The binder covered a groove on a peptidase M10 metallopeptidase domain-containing protein from Bacillota. An exposed strand edge lined one side, with a histidine-bearing helix below and loops around it. All structures and binding effects described here were predicted by computation, and none was measured in a laboratory.

Target sequence: MKKSMWKVILTGALLYTAVVLPPASAYTTLGGKYASSTISYIPQGLTANYSLAMADGIAAWNNANVDASFTYTSNVSAANLVLRQDAYGANIGWNARTANKPVMTSGTYTKSDIDFNTSAMDGMTVTARKGTAAHELGHVFGLDHVTDGKQVMSIYGVRTTSVPGPDDIKGVNALY

Starting minibinder: MINTTSPLTAEVYISDAGPAATIYNDEFDVSYDLMDVPKSEIKAAVEKIIKEEFPNVKDYTLEL

Predicted complex (target, then binder):
Amino acid sequence: MKKSMWKVILTGALLYTAVVLPPASAYTTLGGKYASSTISYIPQGLTANYSLAMADGIAAWNNANVDASFTYTSNVSAANLVLRQDAYGANIGWNARTANKPVMTSGTYTKSDIDFNTSAMDGMTVTARKGTAAHELGHVFGLDHVTDGKQVMSIYGVRTTSVPGPDDIKGVNALY
Amino acid sequence: MINTTSPLTAEVYISDAGPAATIYNDEFDVSYDLMDVPKSEIKAAVEKIIKEEFPNVKDYTLEL
């Protein structure tokens, strides 16, 4: 009688538990923020393409899981944020800018301006203009630039990221 | 356009991802989505912005 000694070699499945650590948050801040988590805005003289970019950028943030929001107002003098556009020129060196005031590096914002440079942005896709608007709105919250291209606060010129990423959301929720 | 005579600080980011700048003092911060230029030209591009957009500023510091 051949009794094969069957060693049950539990060749243990080498349980490769890859420890997947979450990425460290990589947001940066300007040092200022609004006192309220509701920021009022009004567009001034936006054409259809830039009105769409503004509306899409506002929706991107308002639909994100952030503890702050943008709310339309028709009262220009009371608005926190004014969005404008002009042909600043292709040689001025910037696509868009956001100014916040009055600001110390750690102060409280009361007024912001977003300026879209149509000389740079008219050639963008709809998605790229949306991404630029969402990026500038992040500055209104008090976020600064990051290098991660998955974040809307990325310093990439022409964007394919047009909505807040996880670190952008963490940044706003840290400020508000 | 911000009309100021106060000194500015410009924080200039030079990275493989592209250029960015934040220009500020005690009154404001202004964040710029910069056009893509060669790394060697970023300092001059930011200085041009300072001269054109803050024409009354006498003193500024660049942080590269």

The 64-residue binder paired its third strand with the target backbone from N95 to N100. Its first two strands faced target D144 and H145, and its helix rested against target W94. Each variant was made from the best design so far, called the parent.

## Variant 1: P19A, S31V, L34V

Binder S31 paired with the backbone of target T98 and lay against H139. Binder P19 grazed target I155, and binder L34 grazed target G93 to N95. The changes were computed to be strongly unfavorable. No reliable pose emerged; a branched valine may have crowded the groove floor, but it was not tested alone.

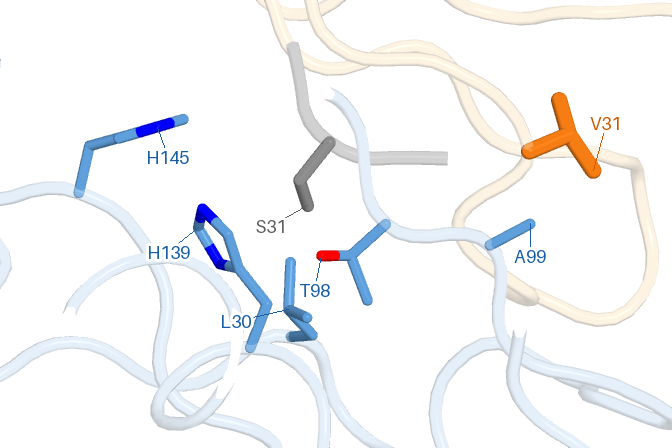
S31V laid onto the parent's pose near target T98 and H139, with the old side chain gray, the new one orange and target residues blue. In every panel, a dashed line is a polar contact in that particular model; a bond that most other predictions lack is treated as absent in the text.

## Variant 2: Y13F, A17K

Binder Y13, on the first strand, only brushed target H145, while loop residue A17 rested on target I155 and Y156. This variant was a better predicted binder and became the parent. F13 settled against target D144 and H145, and K17 reached target G157 and V158. Losing the hydroxyl may have let the ring sit closer, though either change could have contributed.

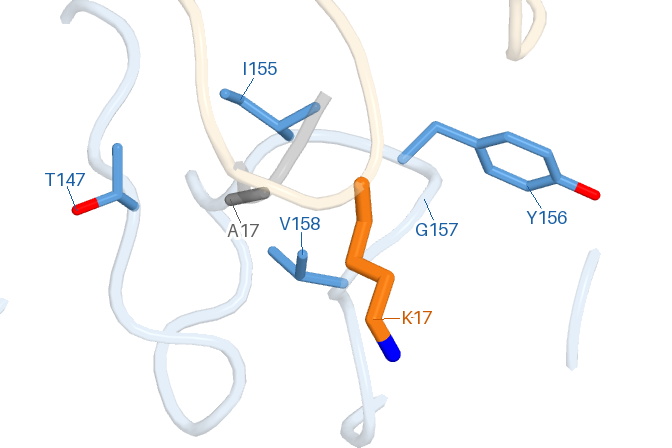
A17K beside target I155, Y156, G157 and V158.

## Variant 3: A20T, Y24F, D29E

On the binder's second strand, A20 touched target H145 and Y24 had no lasting contact. Third-strand D29 lay against target L30 and hydrogen-bonded to N100 and Y109. The result was a far poorer predicted binder. T20 added target I155, F24 remained free, and E29 held target N100 only through the backbone. The longer acid may have fitted badly, but the cause was not isolated.

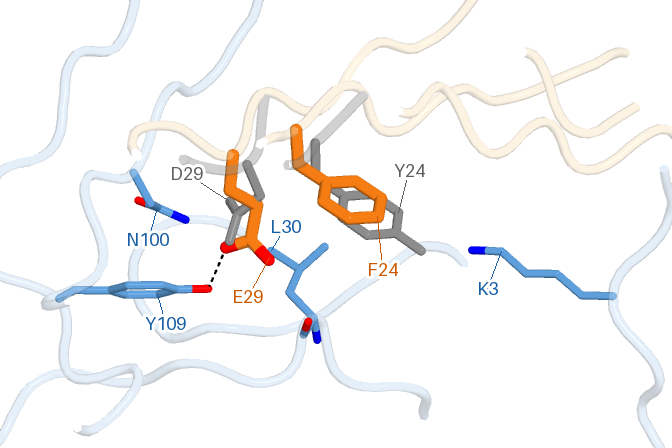
D29E and Y24F with target K3, L30, N100 and Y109.

## Variant 4: P19A, Y24Q, Y32F

Binder Y32, in the paired strand, leaned on target W94 and R97 and had a backbone hydrogen bond to H145. Binder P19 and Y24 made little or no contact. The combination was computed to be favorable, and all three changes were carried forward. F32 kept the packing without that bond, Q24 skimmed target L30, and binder L34 gained a backbone bond to target N95. The ring alone apparently sufficed at position 32.

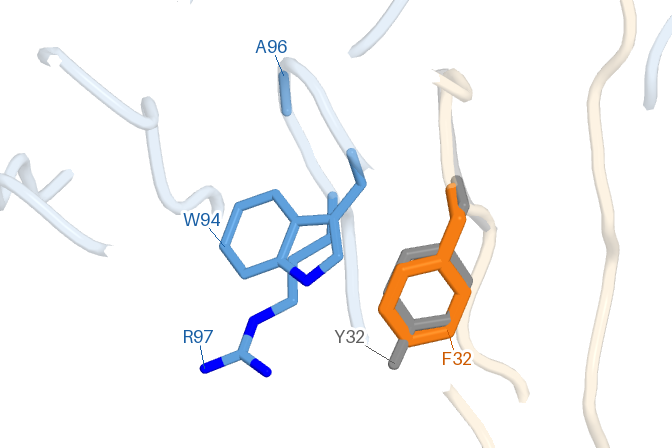
Y32F against target W94, A96 and R97.

## Variant 5: S15T, D29A, S31A

Binder S15 lightly touched target I155, while binder D29 and S31 paired with target N100 and T98, respectively. This set was computed to be highly unfavorable. The binder could not be placed with confidence, leaving no contacts to explain the loss.

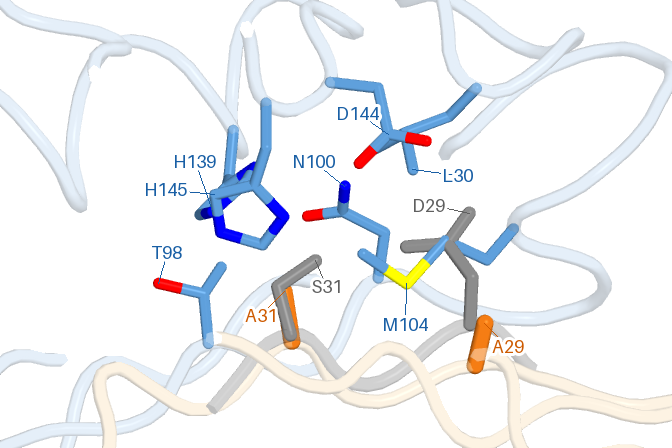
S31A and D29A near target L30, T98, N100 and H139.

## Variant 6: D26E, S31A

Binder loop residue D26 skirted target P102 and M104, and binder S31 sat over target H139. The variant was a much poorer predicted binder. A31 preserved the serine's contacts, whereas E26 pressed against target M104. That made the lengthened loop acid the likelier cause, perhaps because it brought charge against a nonpolar side chain.

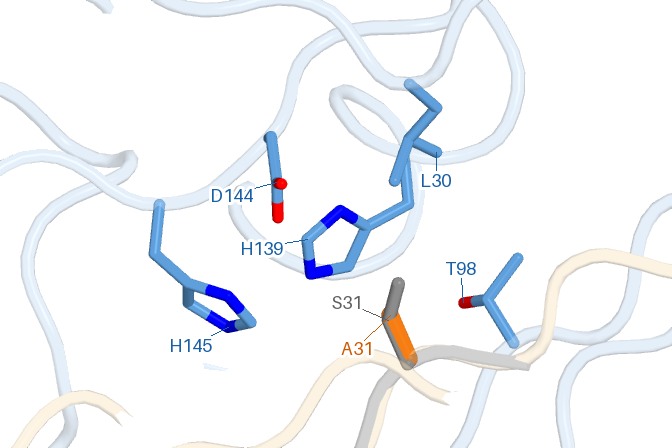
S31A with target T98, H139 and H145.

## Variant 7: E11D, M35E

Binder E11 lay near the like charge of target D144. Binder M35, just past the paired strand, nestled against target A90, G93 and W94. Together the changes were computed to be very unfavorable. D11 formed salt bridges with target K3 and K7, while E35 retained only target G93. Replacing methionine with a charged group probably cost useful nonpolar packing.

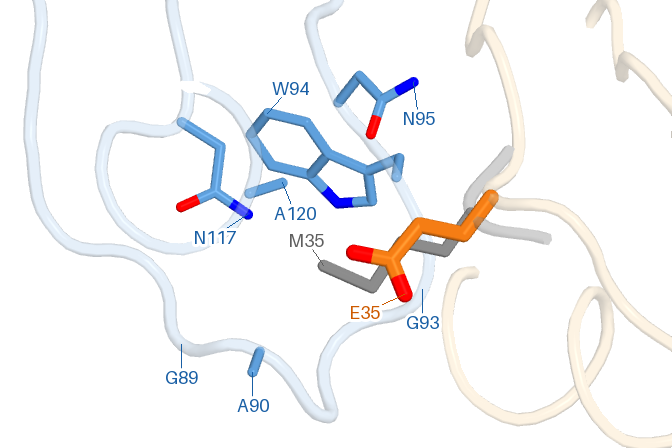
M35E beside target A90, G93 and W94.

## Variant 8: F28H, D29A, V57A

Binder F28 grazed target N100 and P102, binder D29 bonded to target N100 and Y109, and binder V57 had no stable contact. Predicted binding was about unchanged, and the parent was kept. H28 stayed peripheral, and A29 retained just the backbone bond to target N100. The aspartate's side-chain contacts therefore seemed dispensable, at least in this combination.

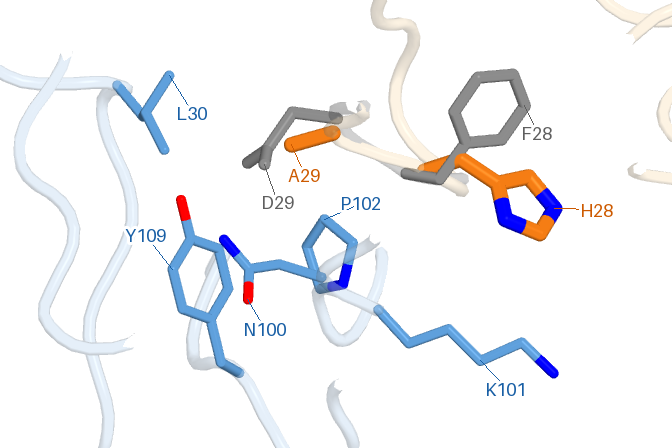
D29A and F28H near target N100, K101, P102 and Y109.

## Variant 9: E11K, S31A

Binder E11 faced the acidic target D144, and binder S31 met target T98 and H139. The pair was computed to be roughly neutral and was not adopted. K11 made a salt bridge to target D144, and A31 kept the serine's contacts. Turning an apparent repulsion into an attraction brought no net gain, possibly because water screened these charges.

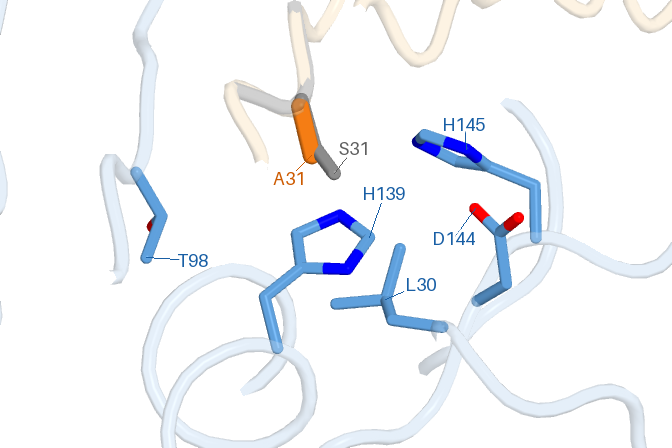
S31A among target T98, H139, D144 and H145.

## Variant 10: S31A, E52T

Binder S31 lay on target H139, and helix residue E52 just reached target I92. The variant was neither a better nor a poorer predicted binder, so the parent stayed. Both new residues reproduced the old contacts. Alanine again looked acceptable at position 31, which strengthened the suspicion of D26E in variant 6.

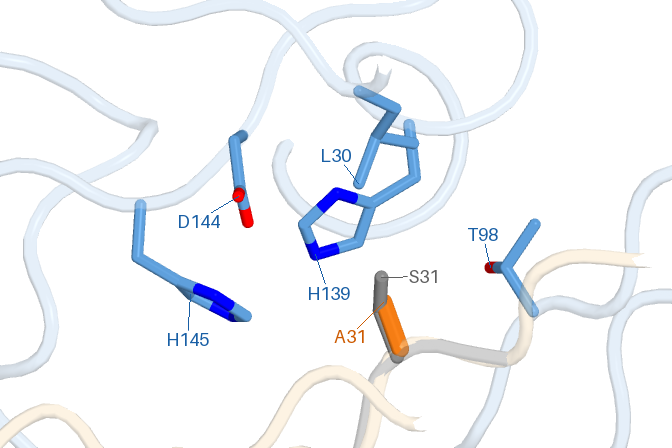
S31A near target L30, T98 and H139.

## Variant 11: K17H, D29V, V30W

In the parent, K17 only skimmed target Y156 and G157, D29 bonded to target N100 and Y109, and V30 rested on target R97 and A99. These changes were computed to be strongly unfavorable. H17 met target V158, V29 lost target Y109, and W30 kept the valine's partners. Binder D33 lost its backbone pairing with target N95 and A96, suggesting that the bulky tryptophan pried the strands apart.

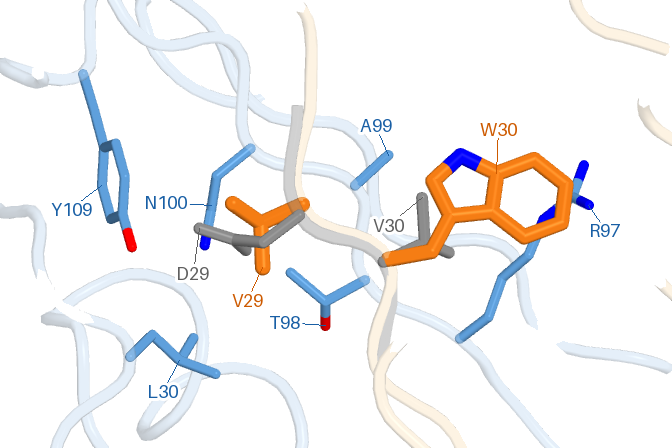
D29V and V30W with target L30, R97, A99 and N100.

## Variant 12: F13Y, Q24Y

Both changes restored starting tyrosines. Binder F13 had covered target D144, H145 and I155, while binder Q24 brushed target L30. The variant was a poorer predicted binder. Y13 hydrogen-bonded to target D144 but left I155, and binder Y24 touched target K3. As in variant 2, packing seemed to suit position 13 more than a hydroxyl did, though position 24 may have shared the blame.

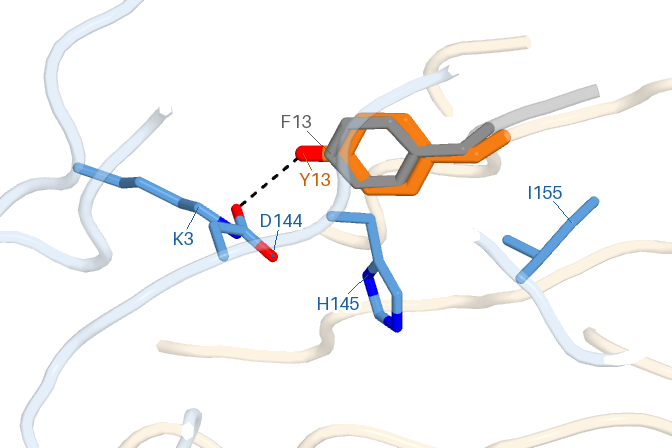
F13Y against target D144, H145 and I155.

## Variant 13: F13A, V30L

Binder F13 spanned target D144, H145 and I155, and binder V30 contacted target R97 and A99. A far poorer predicted binder resulted. A13 reached only target I155. L30 kept its neighbors, but binder D33 and L34 lost backbone bonds to target A96 and N95, respectively. Both the missing ring and extra bulk at position 30 were plausible causes.

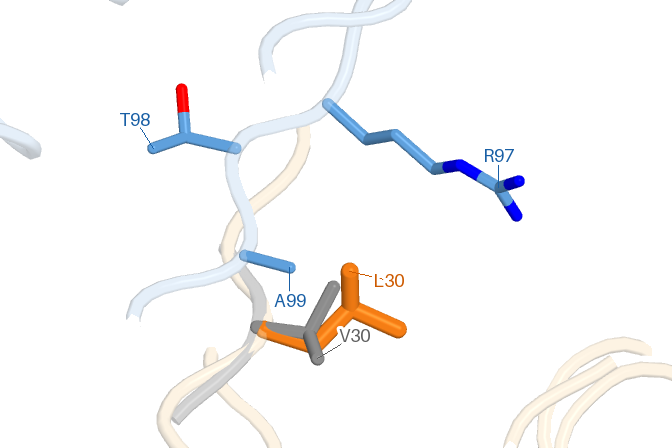
V30L over target R97, T98 and A99.

## Variant 14: K17N, T22N, D33N

Binder K17 was marginal, and binder T22 touched target L30 and bonded to D144. Binder D33 formed a salt bridge with target R159, close to the acidic E136. The set was computed to be highly unfavorable. N17 gained a backbone bond to target G157, and N22 left target L30. N33 kept the strand pairing and added hydrogen bonds, but these may not have compensated for the lost salt bridge.

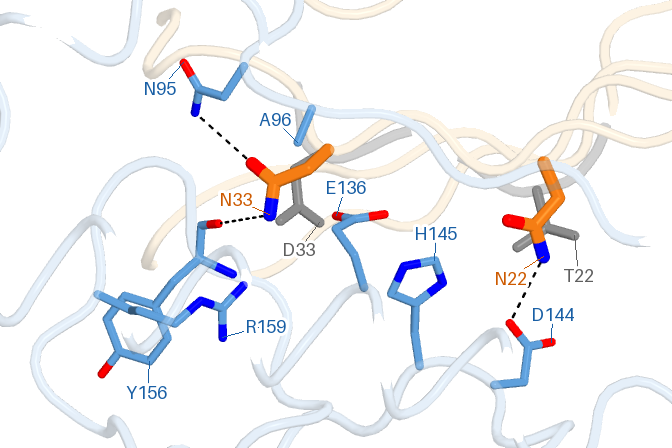
D33N and T22N with target N95, E136, D144 and R159.

## Variant 15: K17L, F28N, D29A

Binder K17 and F28 made glancing contacts, while D29 paired with target N100. This was a much poorer predicted binder. L17 met target Y156, N28 had no steady partner, and A29 touched target M104 instead of N100. Unlike in variant 8, the alanine lost its backbone bond, so the accompanying changes may have displaced this end of the strand.

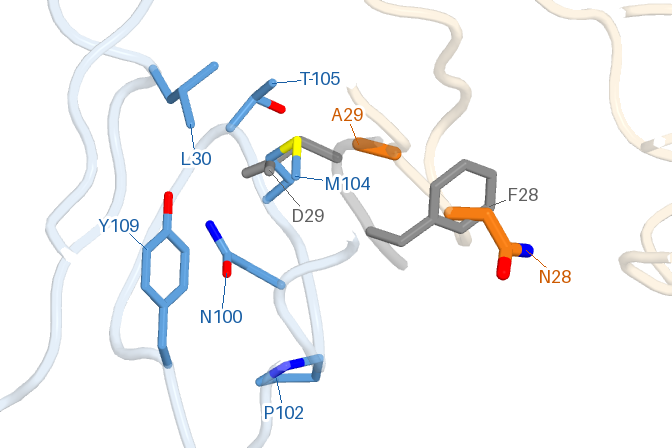
D29A and F28N near target N100, P102 and M104.

## Variant 16: A21K, E52W

Binder A21, on the second strand, scarcely met target H145, and binder E52 grazed target I92. The pair was computed to be very unfavorable. No dependable pose was found. Either larger side chain might have disturbed the fold or the fit, but no contacts were available to tell.

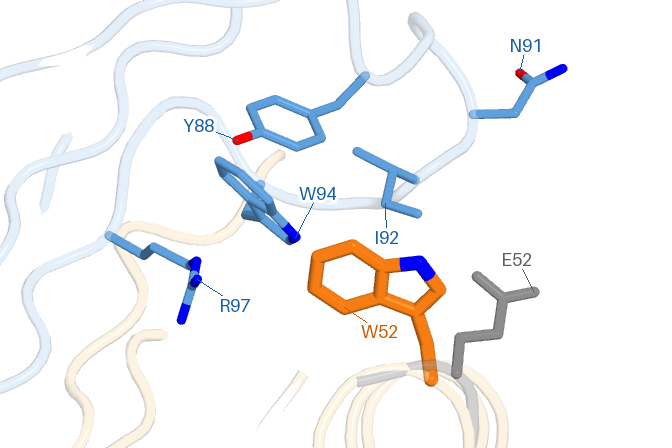
E52W near target N91, I92 and W94.

## Variant 17: E27A, D29L, E52F

Binder E27 hovered near target N100 to P102 and M104, binder D29 bonded to target N100 and Y109, and binder E52 bordered target I92. The variant was a far poorer predicted binder. A27 remained peripheral, L29 lay against target L30 and V103, and F52 against target I92. Binder T22 lost target L30 and D144, so the new nonpolar contacts may have come with a shift of the sheet.

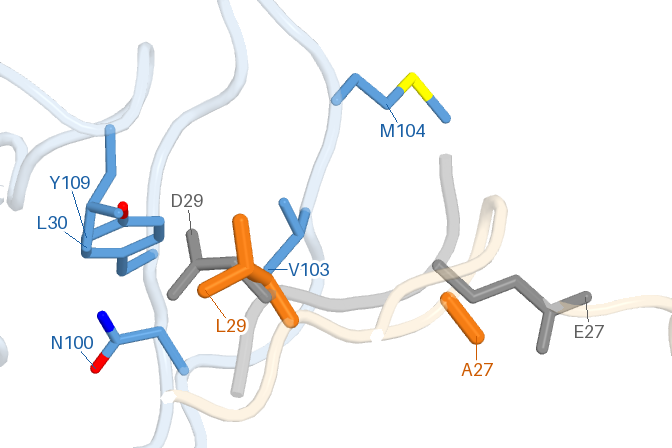
D29L and E27A with target L30, N100, V103 and M104.

## The final design and what the target wants

The best predicted binder was variant 4, which carried Y13F, A17K, P19A, Y24Q and Y32F.

Final sequence: MINTTSPLTAEVFISDKGAAATIQNDEFDVSFDLMDVPKSEIKAAVEKIIKEEFPNVKDYTLEL

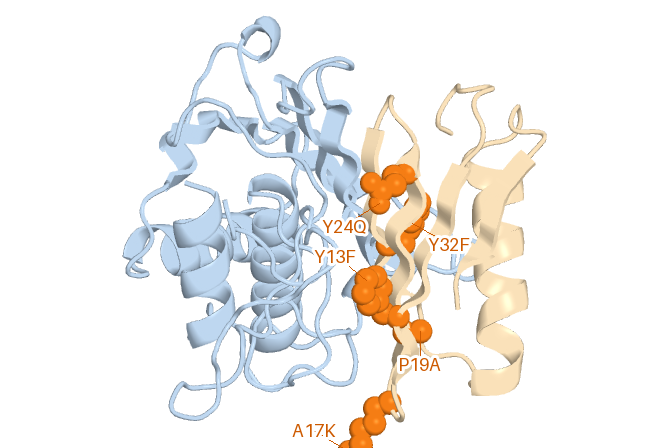
The whole final complex, with the target pale blue, the binder pale orange and side chains that differ from the start as orange spheres.

The predictions favored a binder whose residues 29 to 35 paired with the target backbone from N100 to G93. Since changes always came in groups, the side-chain preferences remained inferences. Along that stretch they pointed to aspartate at 29 (alanine was tolerated once), compact valine at 30, and serine or alanine at 31 over target H139. They also favored phenylalanine at 32 and methionine at 35 around target W94, and aspartate at 33 facing target R159.

Elsewhere, the favored design had phenylalanine at 13 against target H145 and threonine at 22 bonded to target D144. Its helix residues K48, I49 and E53 engaged target N91, W94 and R97 but were never varied.

The predictions argued against larger side chains at binder positions 29 to 31, a longer acid at 26, an acid at 35, and removal of the ring at 13 or the charge at 33. Aromatic residues at 52 appeared only in much poorer predicted binders, and new contacts never rescued a variant that had lost part of its strand pairing.